# Designing an antibody against a Micromonospora excisionase family protein

How can an antibody grip a surface where charged and oily side chains lie close together? Covering the oily groups frees ordered water, but burying a charge without a partner is costly. That is the problem posed by this largely helical site on an excisionase family DNA binding protein from Micromonospora.

Target sequence: MSEKWLTIDDLAELLNVKRTWVRDKVTARVLPHRRVGGVRFTPKDVAAIEEMFFEPAITDTPSRAAARTRQAAA

Starting antibody Fv: VH: QVQLQESGGGLVQPRGSLKLSCAASGFTFSDYSMNWVRQAPGKGLEWVARIDSKSDNYATYYADSVRDRFTISRDDSQSMLYLQMNNLKTEDTGIYYCVRQLNFGIMLYWGQGTTLTVSS VL: DIQLTQSPSSLAVSAGEKVTMNCKSSQNLYDTYNEVDYLAWYRQKPGQSPKLLIYWATFRLSGVPDRFTGSGSGTDFTLTISSVQAEDLAVYYCKQSYSLTTFGGGTKLEIK

In silico complex, binder last:
């Protein structure tokens, strides 16, 4: 399956943020990405980015889902 | 802001023809695959056709139910998507949505739809 | 041709209750290379266009309330609404994009 990876514009739409926010985070080396003549994101990169911004509920007791999510980031 | 606006729906007799249009704005139209998805009255969603971006050579794909009767096309210079529908049947009746697709199967933006009625 | 079977076809619940609906695919939707399932969930409120809720089986689109959770992999997928709100009155569709595109038949959710 030879699909083109997602662009900065595509990721900005998925995250509902400005394009410049994504570009700035890439420039700062905060977001995992690929460089193949331009910045691209694989589905694995998107998954990693979503895990970076997951914040469990403050009053929550530790759950297996939250612990599993952090452990899966290997 | 991404906008998709369908037009061209109406009342048509069986075996007739009609061409739908979708005007796109707020994004680089030529970079994205575009789809038509339809919905018969009181029924579910049915994918109809896709046309890929310029970089994928405008490849086209059709549901079996419309193959050889419908033609999807685009005009990147005008940011327009089209659906030419020939030999229309009553089961083609429904709302037709213009849908922009991201790669890996993400259909994020949908138009409001245009209504086709095929009735004798 | 990939078929999606949704169940139940309809249900009615009280606000605050948990809802679970299922989507079963005739073929495996998992991409071993990209490690995602090409299954999405859409909500269509009365008189409105469909809206994306969940993509790649478990990824909640930004702005979708936390009460919506997608789960499952391969051929069996679930959408769960943890505490149904009045505005969740809608038809819910699953969609595959592993090979072309197919929608399930929908699950109609009514709020008592």
């Amino acid at each position: 399956m030879s699909e083109k990876w997602l662009t900065i514009d595509d990721l900005a739409e998925l995250l509902n943020v400005k394009r410049t926010w994504v570009r700035d985070k890439v420039t700062a080396r905060v977001l995992p990405h690929r460089r193949v003549g331009g910045v691209r994101f694989t589905p694995k990169d998107v998954a990693a980015i979503e895990e970076m911004f997951f914040e469990p509920a403050i009053t929550d007791t530790p759950s297996r889902a939250a612990a599993r999510t952090r452990q899966a980031a290997a | 802001q991404v906008q998709l606006q369908e037009s061209g729906g109406g009342l048509v007799q069986p075996r007739g023809s009609l061409k739908l249009s979708c005007a796109a704005s707020g994004f680089t139209f030529s970079d994205y695959s575009m789809n038509w998805v339809r919905q018969a009255p009181g029924k579910g969603l049915e994918w109809v056709a896709r046309i890929d971006s310029k970089s994928d050579n405008y490849a086209t794909y059709y549901a079996d139910s419309v193959r050889d009767r419908f033609t999807i096309s685009r005009d990147d210079s005008q940011s327009m998507l089209y659906l030419q529908m020939n030999n229309l049947k009553t089961e083609d009746t429904g709302i037709y949505y213009c849908v922009r697709q991201l790669n890996f199967g993400i259909m994020l933006y949908w138009g409001q739809g245009t209504t086709l009625t095929v009735s004798s | 041709d990939i078929q999606l079977t949704q169940s139940p076809s309809s249900l009615a619940v009280s606000a605050g209750e948990k809802v679970t609906m299922n989507c079963k695919s005739s073929q495996n939707l998992y991409d071993t290379y990209n490690e995602v399932d090409y299954l999405a969930w859409y909500r269509q409120k009365p008189g409105q266009s469909p809206k994306l809720l969940i993509y790649w089986a478990t990824f909640r689109l930004s702005g979708v309330p936390d009460r919506f959770t997608g789960s499952g992999s391969g051929t069996d997928f679930t959408l769960t609404i943890s505490s149904v709100q009045a505005e969740d009155l809608a038809v819910y569709y699953c969609k595959q994009s592993y090979s072309l595109t197919t929608f399930g038949g929908g699950t109609k959710l009514e709020i008592k």

Numbering runs sequentially along each chain. All structures and binding effects here come from modeling, and none has been tested by experiment.

At the start, the heavy chain's CDR-H3 loop lies along target residues 3 to 6 and reaches D10, E13 and L14. The light chain meets target L14, L15 and the helix from P43 to E50. Each trial is compared with the baseline, the best design up to that point.

## 1. Light 36 and 61

What happens with two light-chain mutations, V to I at position 36 and L to K at position 61? Predicted binding is stronger, and both enter the baseline.

Light I36, in CDR-L1, rests against target P43 as valine did. In CDR-L2, light K61 keeps leucine's contact with target L14 and adds hydrogen bonds to N16 and the backbone of E13 and L14. Neighboring light S62 also engages target N16. Lysine can offer both a hydrocarbon stem and a polar tip, but this trial cannot divide the credit between the mutations.

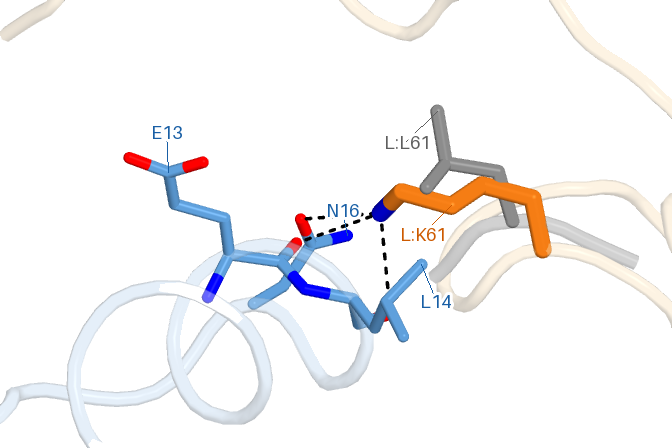
Light L to K at position 61, with the old side chain gray, the new one orange, and target E13, L14 and N16 blue. In every panel, a dashed line is a polar contact in that particular model; the text goes by what most predictions agree on, which may be fewer bonds.

## 2. Heavy 109 and light 98

What about heavy Y to F at position 109, with light Y to G at position 98? The pair is predicted to improve binding and is carried forward.

Heavy 109, in CDR-H3, touches target E13 with or without its hydroxyl. Light 98, in CDR-L3, has no lasting target contact in either form. The contacts leave this gain unexplained.

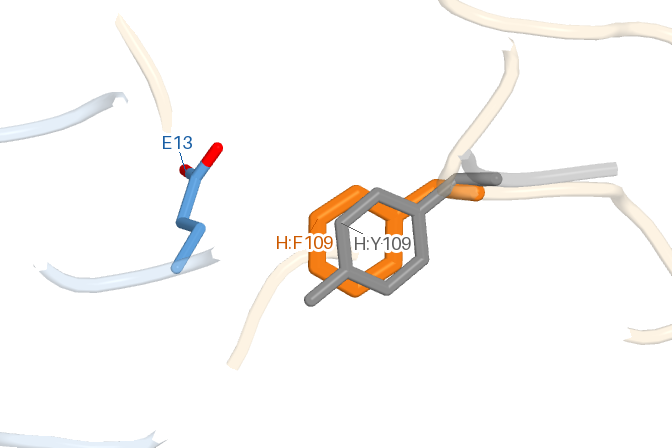
Heavy Y to F at position 109, beside target E13.

## 3. Heavy 55, 103 and 104

How does the heavy chain take S to W at position 55, N to H at position 103 and F to M at position 104? Together they are predicted to stabilize the complex, and all three join the baseline.

In CDR-H3, heavy N103 touched target K4 and bonded to its backbone. Histidine lies against target K4, L6 and D10, hydrogen bonding to D10 through both side chain and backbone. Heavy M104 keeps phenylalanine's contacts with target W5, L6 and P43 and forms a backbone-to-backbone hydrogen bond with K4. Heavy W55, in CDR-H2, gives up serine's bond to target K4 and finds no steady partner.

The pose shifts: light N34 gains a hydrogen bond to target W5, and light F59 trades target E50 for V46. A flexible methionine and a histidine paired with an acid may seat the loop better, though no single mutation can claim the gain.

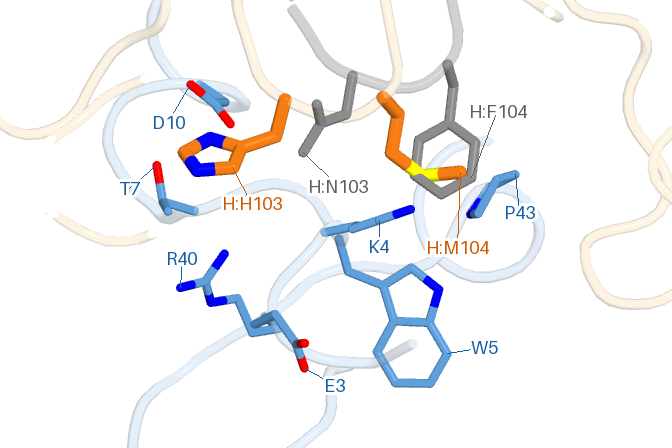
Heavy N to H at position 103 and F to M at position 104, with target residues including K4, W5, D10 and P43.

## 4. Heavy 104 and light 61

Suppose we make heavy M to T at position 104 and light K to L at position 61? Predicted binding is much weaker, so the baseline stands.

Heavy T104 touches target K4, W5 and L6 but loses P43 and the backbone bond to K4. The pose moves, heavy H103 leaves target K4 and L6 for T7, and heavy Y32 loses its bond to target D10. Light L61 keeps only the contact with target L14. With losses at both sites, either mutation could be responsible.

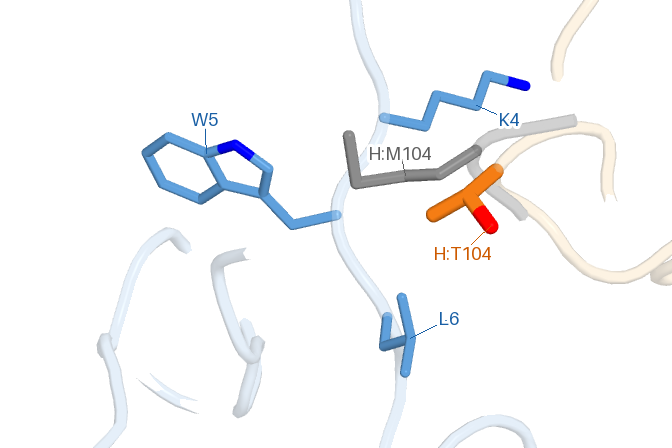
Heavy M to T at position 104 near target K4, W5 and L6, with the old binder laid onto the new pose.

## 5. Light 33 and 61

And if light K to L at position 61 comes with light Y to F at position 33? Predicted binding is about the same, and neither is kept.

Light F33, in CDR-L1, settles against target W5, which tyrosine only grazed, and heavy D56 gains a salt bridge to target K4. Lysine's hydrogen bonds vanish again, so they appear dispensable or replaceable. That turns suspicion for trial 4 toward the threonine.

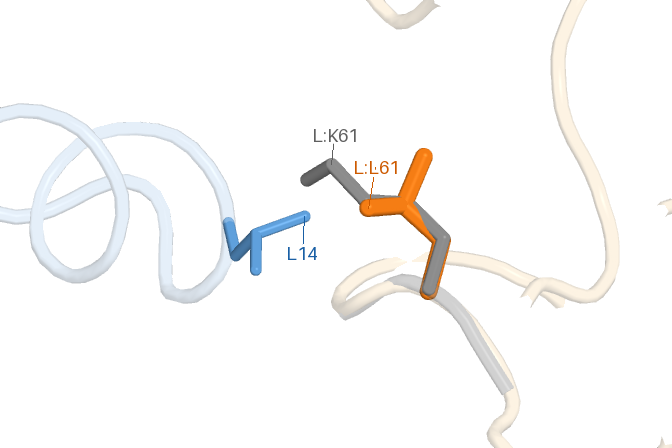
Light K to L at position 61 beside target L14, with the old binder laid onto the new pose.

## 6. Heavy 56 and 104

What follows from heavy D to E at position 56 and heavy M to T at position 104? This pair is expected to hurt badly and is dropped.

Heavy E56, in CDR-H2, just brushes target K4, where aspartate had no steady contact. Heavy T104 again loses target P43 and the K4 backbone bond, and heavy H103 and Y32 suffer as in trial 4. Short, branched threonine probably cannot span the surface that methionine covers.

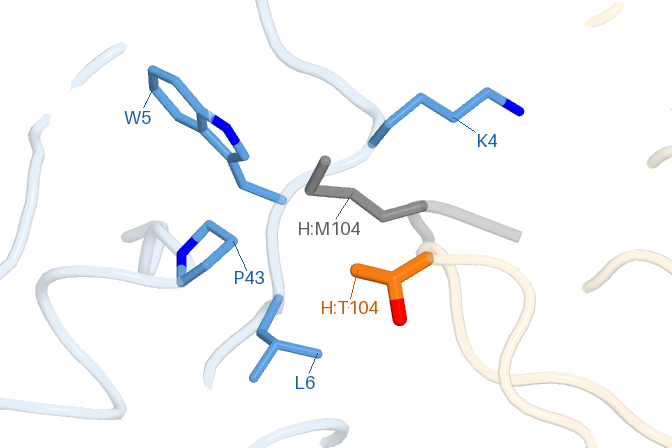
Heavy M to T at position 104, with target K4, W5, L6 and P43.

## 7. Heavy 104 and light 33

How does heavy M to T at position 104 fare alongside light Y to F at position 33? The combination is predicted to impair binding severely, leaving the baseline in place.

Light F33 meets target W5 and heavy D56 pairs with target K4, as in trial 5. Yet heavy T104 holds only target W5 and L6, and heavy H103 again slips off K4 and L6. Gains at the rim apparently cannot offset a disturbed CDR-H3.

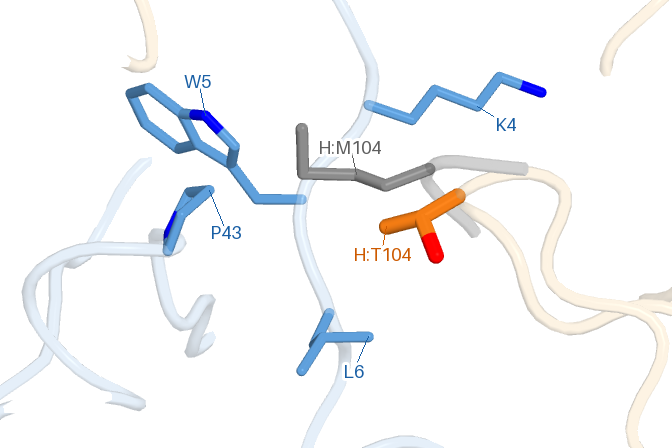
Target K4, W5, L6 and P43 around the heavy M to T mutation at position 104.

## 8. Heavy 102 and light 35

What do heavy L to F at position 102 and light E to R at position 35 do? They are predicted to destabilize the complex greatly and are set aside.

Light E35, in CDR-L1, formed a salt bridge with target K44. Arginine brings a like charge to that lysine and makes no steady contact. Heavy F102, in CDR-H3, adds target E13 to leucine's D10 and L14, but heavy H103 loses its backbone bond to D10. Charge reversal and crowding are both plausible causes.

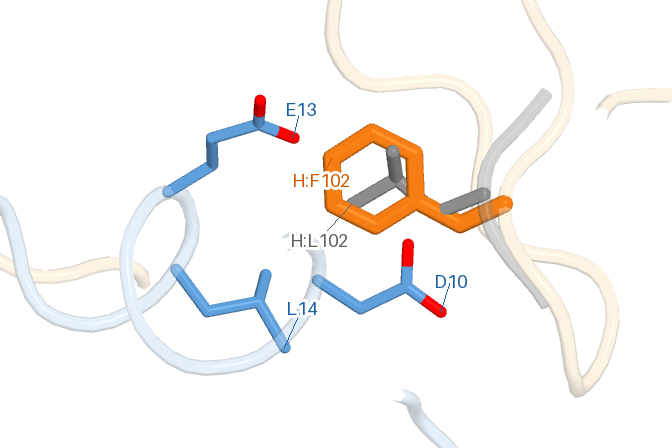
Heavy L to F at position 102, with target D10, E13 and L14.

## 9. Heavy 105 and light 61

Now consider heavy G to S at position 105 with light K to L at position 61: what changes? The pair is predicted to be tolerated, with no real gain, and the baseline stays.

Heavy S105 hydrogen bonds to target E3, where glycine had no steady contact, and heavy M104 adds contacts with target E3 and K4. Light L61 keeps target L14 but lacks lysine's bonds. These changes may cancel, or each may matter little.

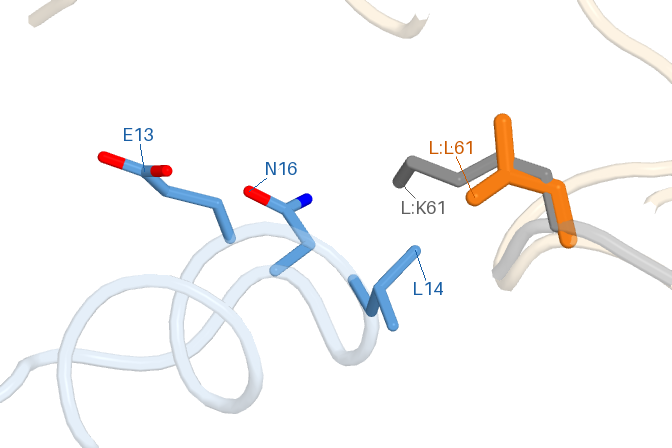
Light K to L at position 61, with target E13, L14 and N16.

## 10. Heavy 56 and 105

What if heavy G to S at position 105 is joined by heavy D to E at position 56? Predicted binding hardly moves, so neither is adopted.

Heavy S105 again bonds to target E3, while heavy E56 only skims target K4. This time light K61 is intact, which suggests that the new bond is worth little, perhaps because water serves E3 equally well.

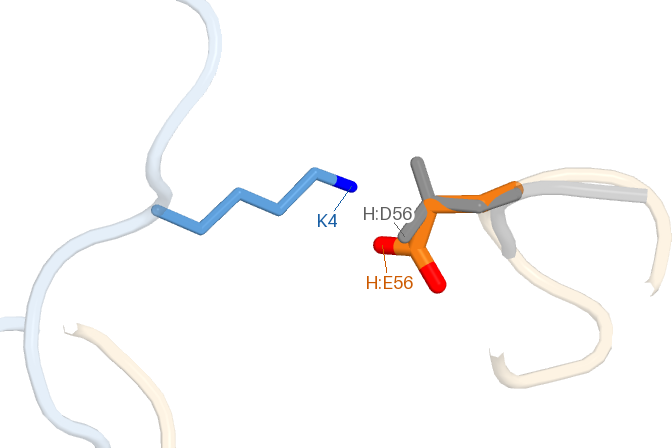
Heavy D to E at position 56, near target K4.

## 11. Heavy 56 and light 33

Does it matter if we combine heavy D to E at position 56 and light Y to F at position 33? They are expected neither to help nor to hurt, and the baseline is unchanged.

Heavy 56 has no steady partner before or after, and either ring at light 33 only grazes target W5. Their joint neutrality points further to heavy T104 as the cause of the losses in trials 6 and 7.

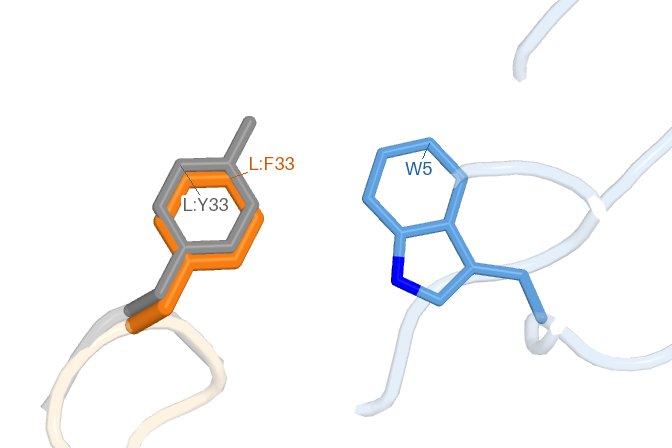
Light Y to F at position 33, near target W5.

## 12. Heavy 56 and 104, light 38

What comes of heavy D to E at position 56, heavy M to T at position 104 and light Y to S at position 38? The set is predicted to be damaging and is not kept.

Heavy 56 and light 38 make no steady target contact in either form. Heavy T104 touches target E3 through L6, but still lacks P43 and the K4 backbone bond, and heavy H103 again loses K4 and L6. The drop is milder than in the other threonine trials, for reasons the contacts do not settle.

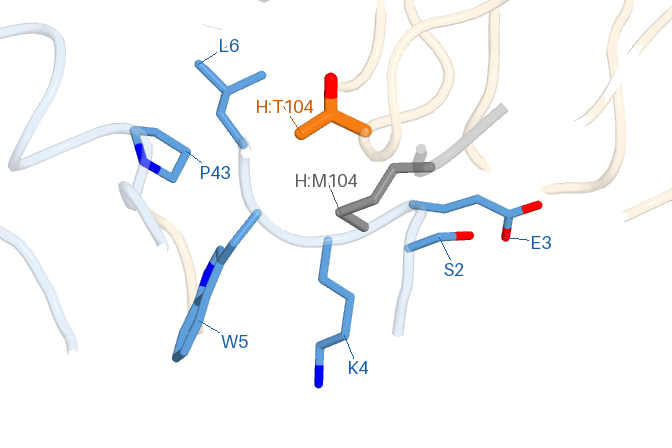
Heavy M to T at position 104, with target S2 through L6 and P43.

## 13. Heavy 102 and 106, light 34

What about heavy L to S at position 102, heavy I to R at position 106 and light N to Y at position 34? Predicted binding is far weaker, and the trio is discarded.

No reliable pose emerges, so only the old contacts can guide us. Heavy L102 and I106 both covered target L14, a job that small, polar serine and charged arginine probably do poorly. Light N34 bonded to target W5 and touched P43, where tyrosine may not fit. Any of the three could contribute.

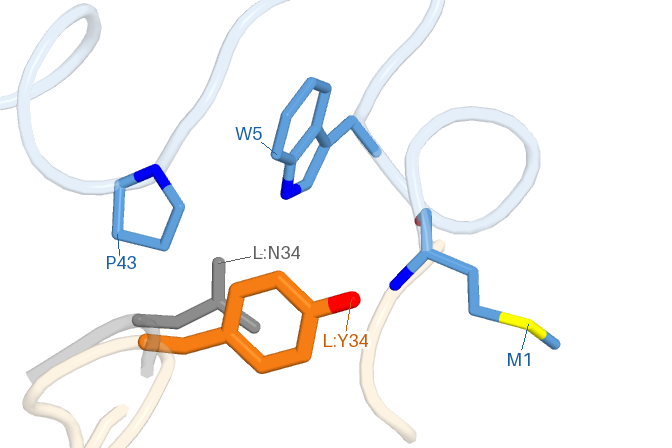
Light N to Y at position 34 near target M1, W5 and P43, with the variant laid onto the baseline's pose.

## 14. Heavy 102 and 103, light 55

Where do heavy L to F at position 102, heavy H to Y at position 103 and light Y to R at position 55 lead? They are predicted to impair binding heavily, and the baseline remains.

The placement of this variant is also uncertain. Two larger rings might crowd CDR-H3 and disrupt histidine's bonds to target D10. Light Y55, a framework residue, lay against target L14, so arginine could put a charge on an oily patch. These explanations cannot be separated.

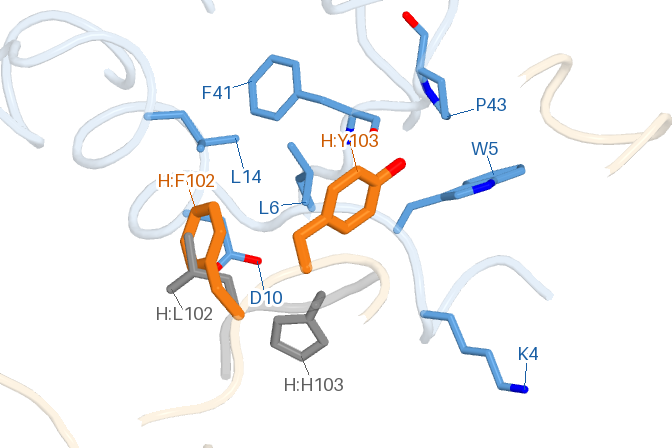
Heavy L to F at position 102 and H to Y at position 103, with target residues including L6, D10 and L14 and the variant laid onto the baseline's pose.

## 15. Heavy 27 and 102

How do heavy F to Y at position 27 and heavy L to I at position 102 compare? Predicted binding is essentially level, and neither is retained.

Heavy 27, in CDR-H1, loses only a faint touch on target E13. Heavy I102 meets target D10 and L14 just as leucine did, suggesting that an aliphatic side chain of this size suits the spot.

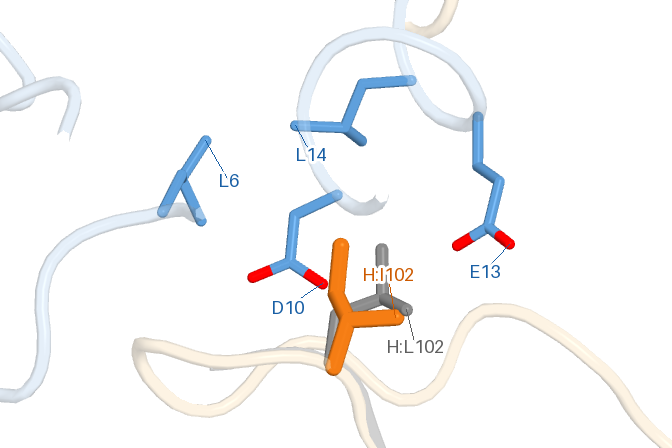
Heavy L to I at position 102, with target L6, D10, E13 and L14.

## What this target wants

The best design is the baseline set in trial 3, with a confidently modeled interface and much stronger predicted binding than the start. It carries heavy W55, H103, M104 and F109, and light I36, K61 and G98.

Final design: VH: QVQLQESGGGLVQPRGSLKLSCAASGFTFSDYSMNWVRQAPGKGLEWVARIDSKWDNYATYYADSVRDRFTISRDDSQSMLYLQMNNLKTEDTGIYYCVRQLHMGIMLFWGQGTTLTVSS VL: DIQLTQSPSSLAVSAGEKVTMNCKSSQNLYDTYNEIDYLAWYRQKPGQSPKLLIYWATFRKSGVPDRFTGSGSGTDFTLTISSVQAEDLAVYYCKQSGSLTTFGGGTKLEIK

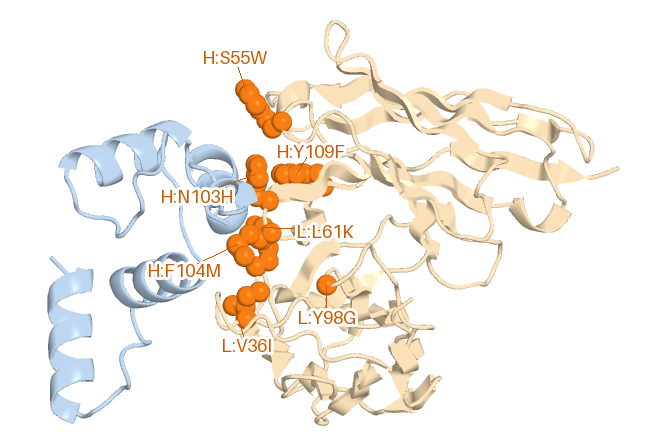
The final complex, with the target pale blue, the binder pale orange and side chains that differ from the start as orange spheres.

The predictions favor a well-seated CDR-H3: histidine at heavy 103 to bond with target D10, and a long, nonpolar methionine at heavy 104 to span target W5, L6 and P43 while its backbone pairs with K4. They favor uncharged, oily cover for target L14, from leucine or isoleucine at heavy 102, isoleucine at heavy 106 and tyrosine at light 55. Light I36, W56 and F59 cover the target's P43 to A47 stretch, and light N34 bonds to target W5. Opposite charges complete the fit, heavy R100 with target E13 and light E35 with target K44.

Heavy 56 and 105 and light 33 and 61 appear forgiving of the swaps tried. The clearest thing to avoid is threonine at heavy 104. With less certainty, since these mutations came in groups, the predictions also disfavor larger rings at heavy 102 and 103 or light 34, small polar or charged replacements for the residues at heavy 102, heavy 106 and light 55 that cover target L14, and a positive charge facing target K44.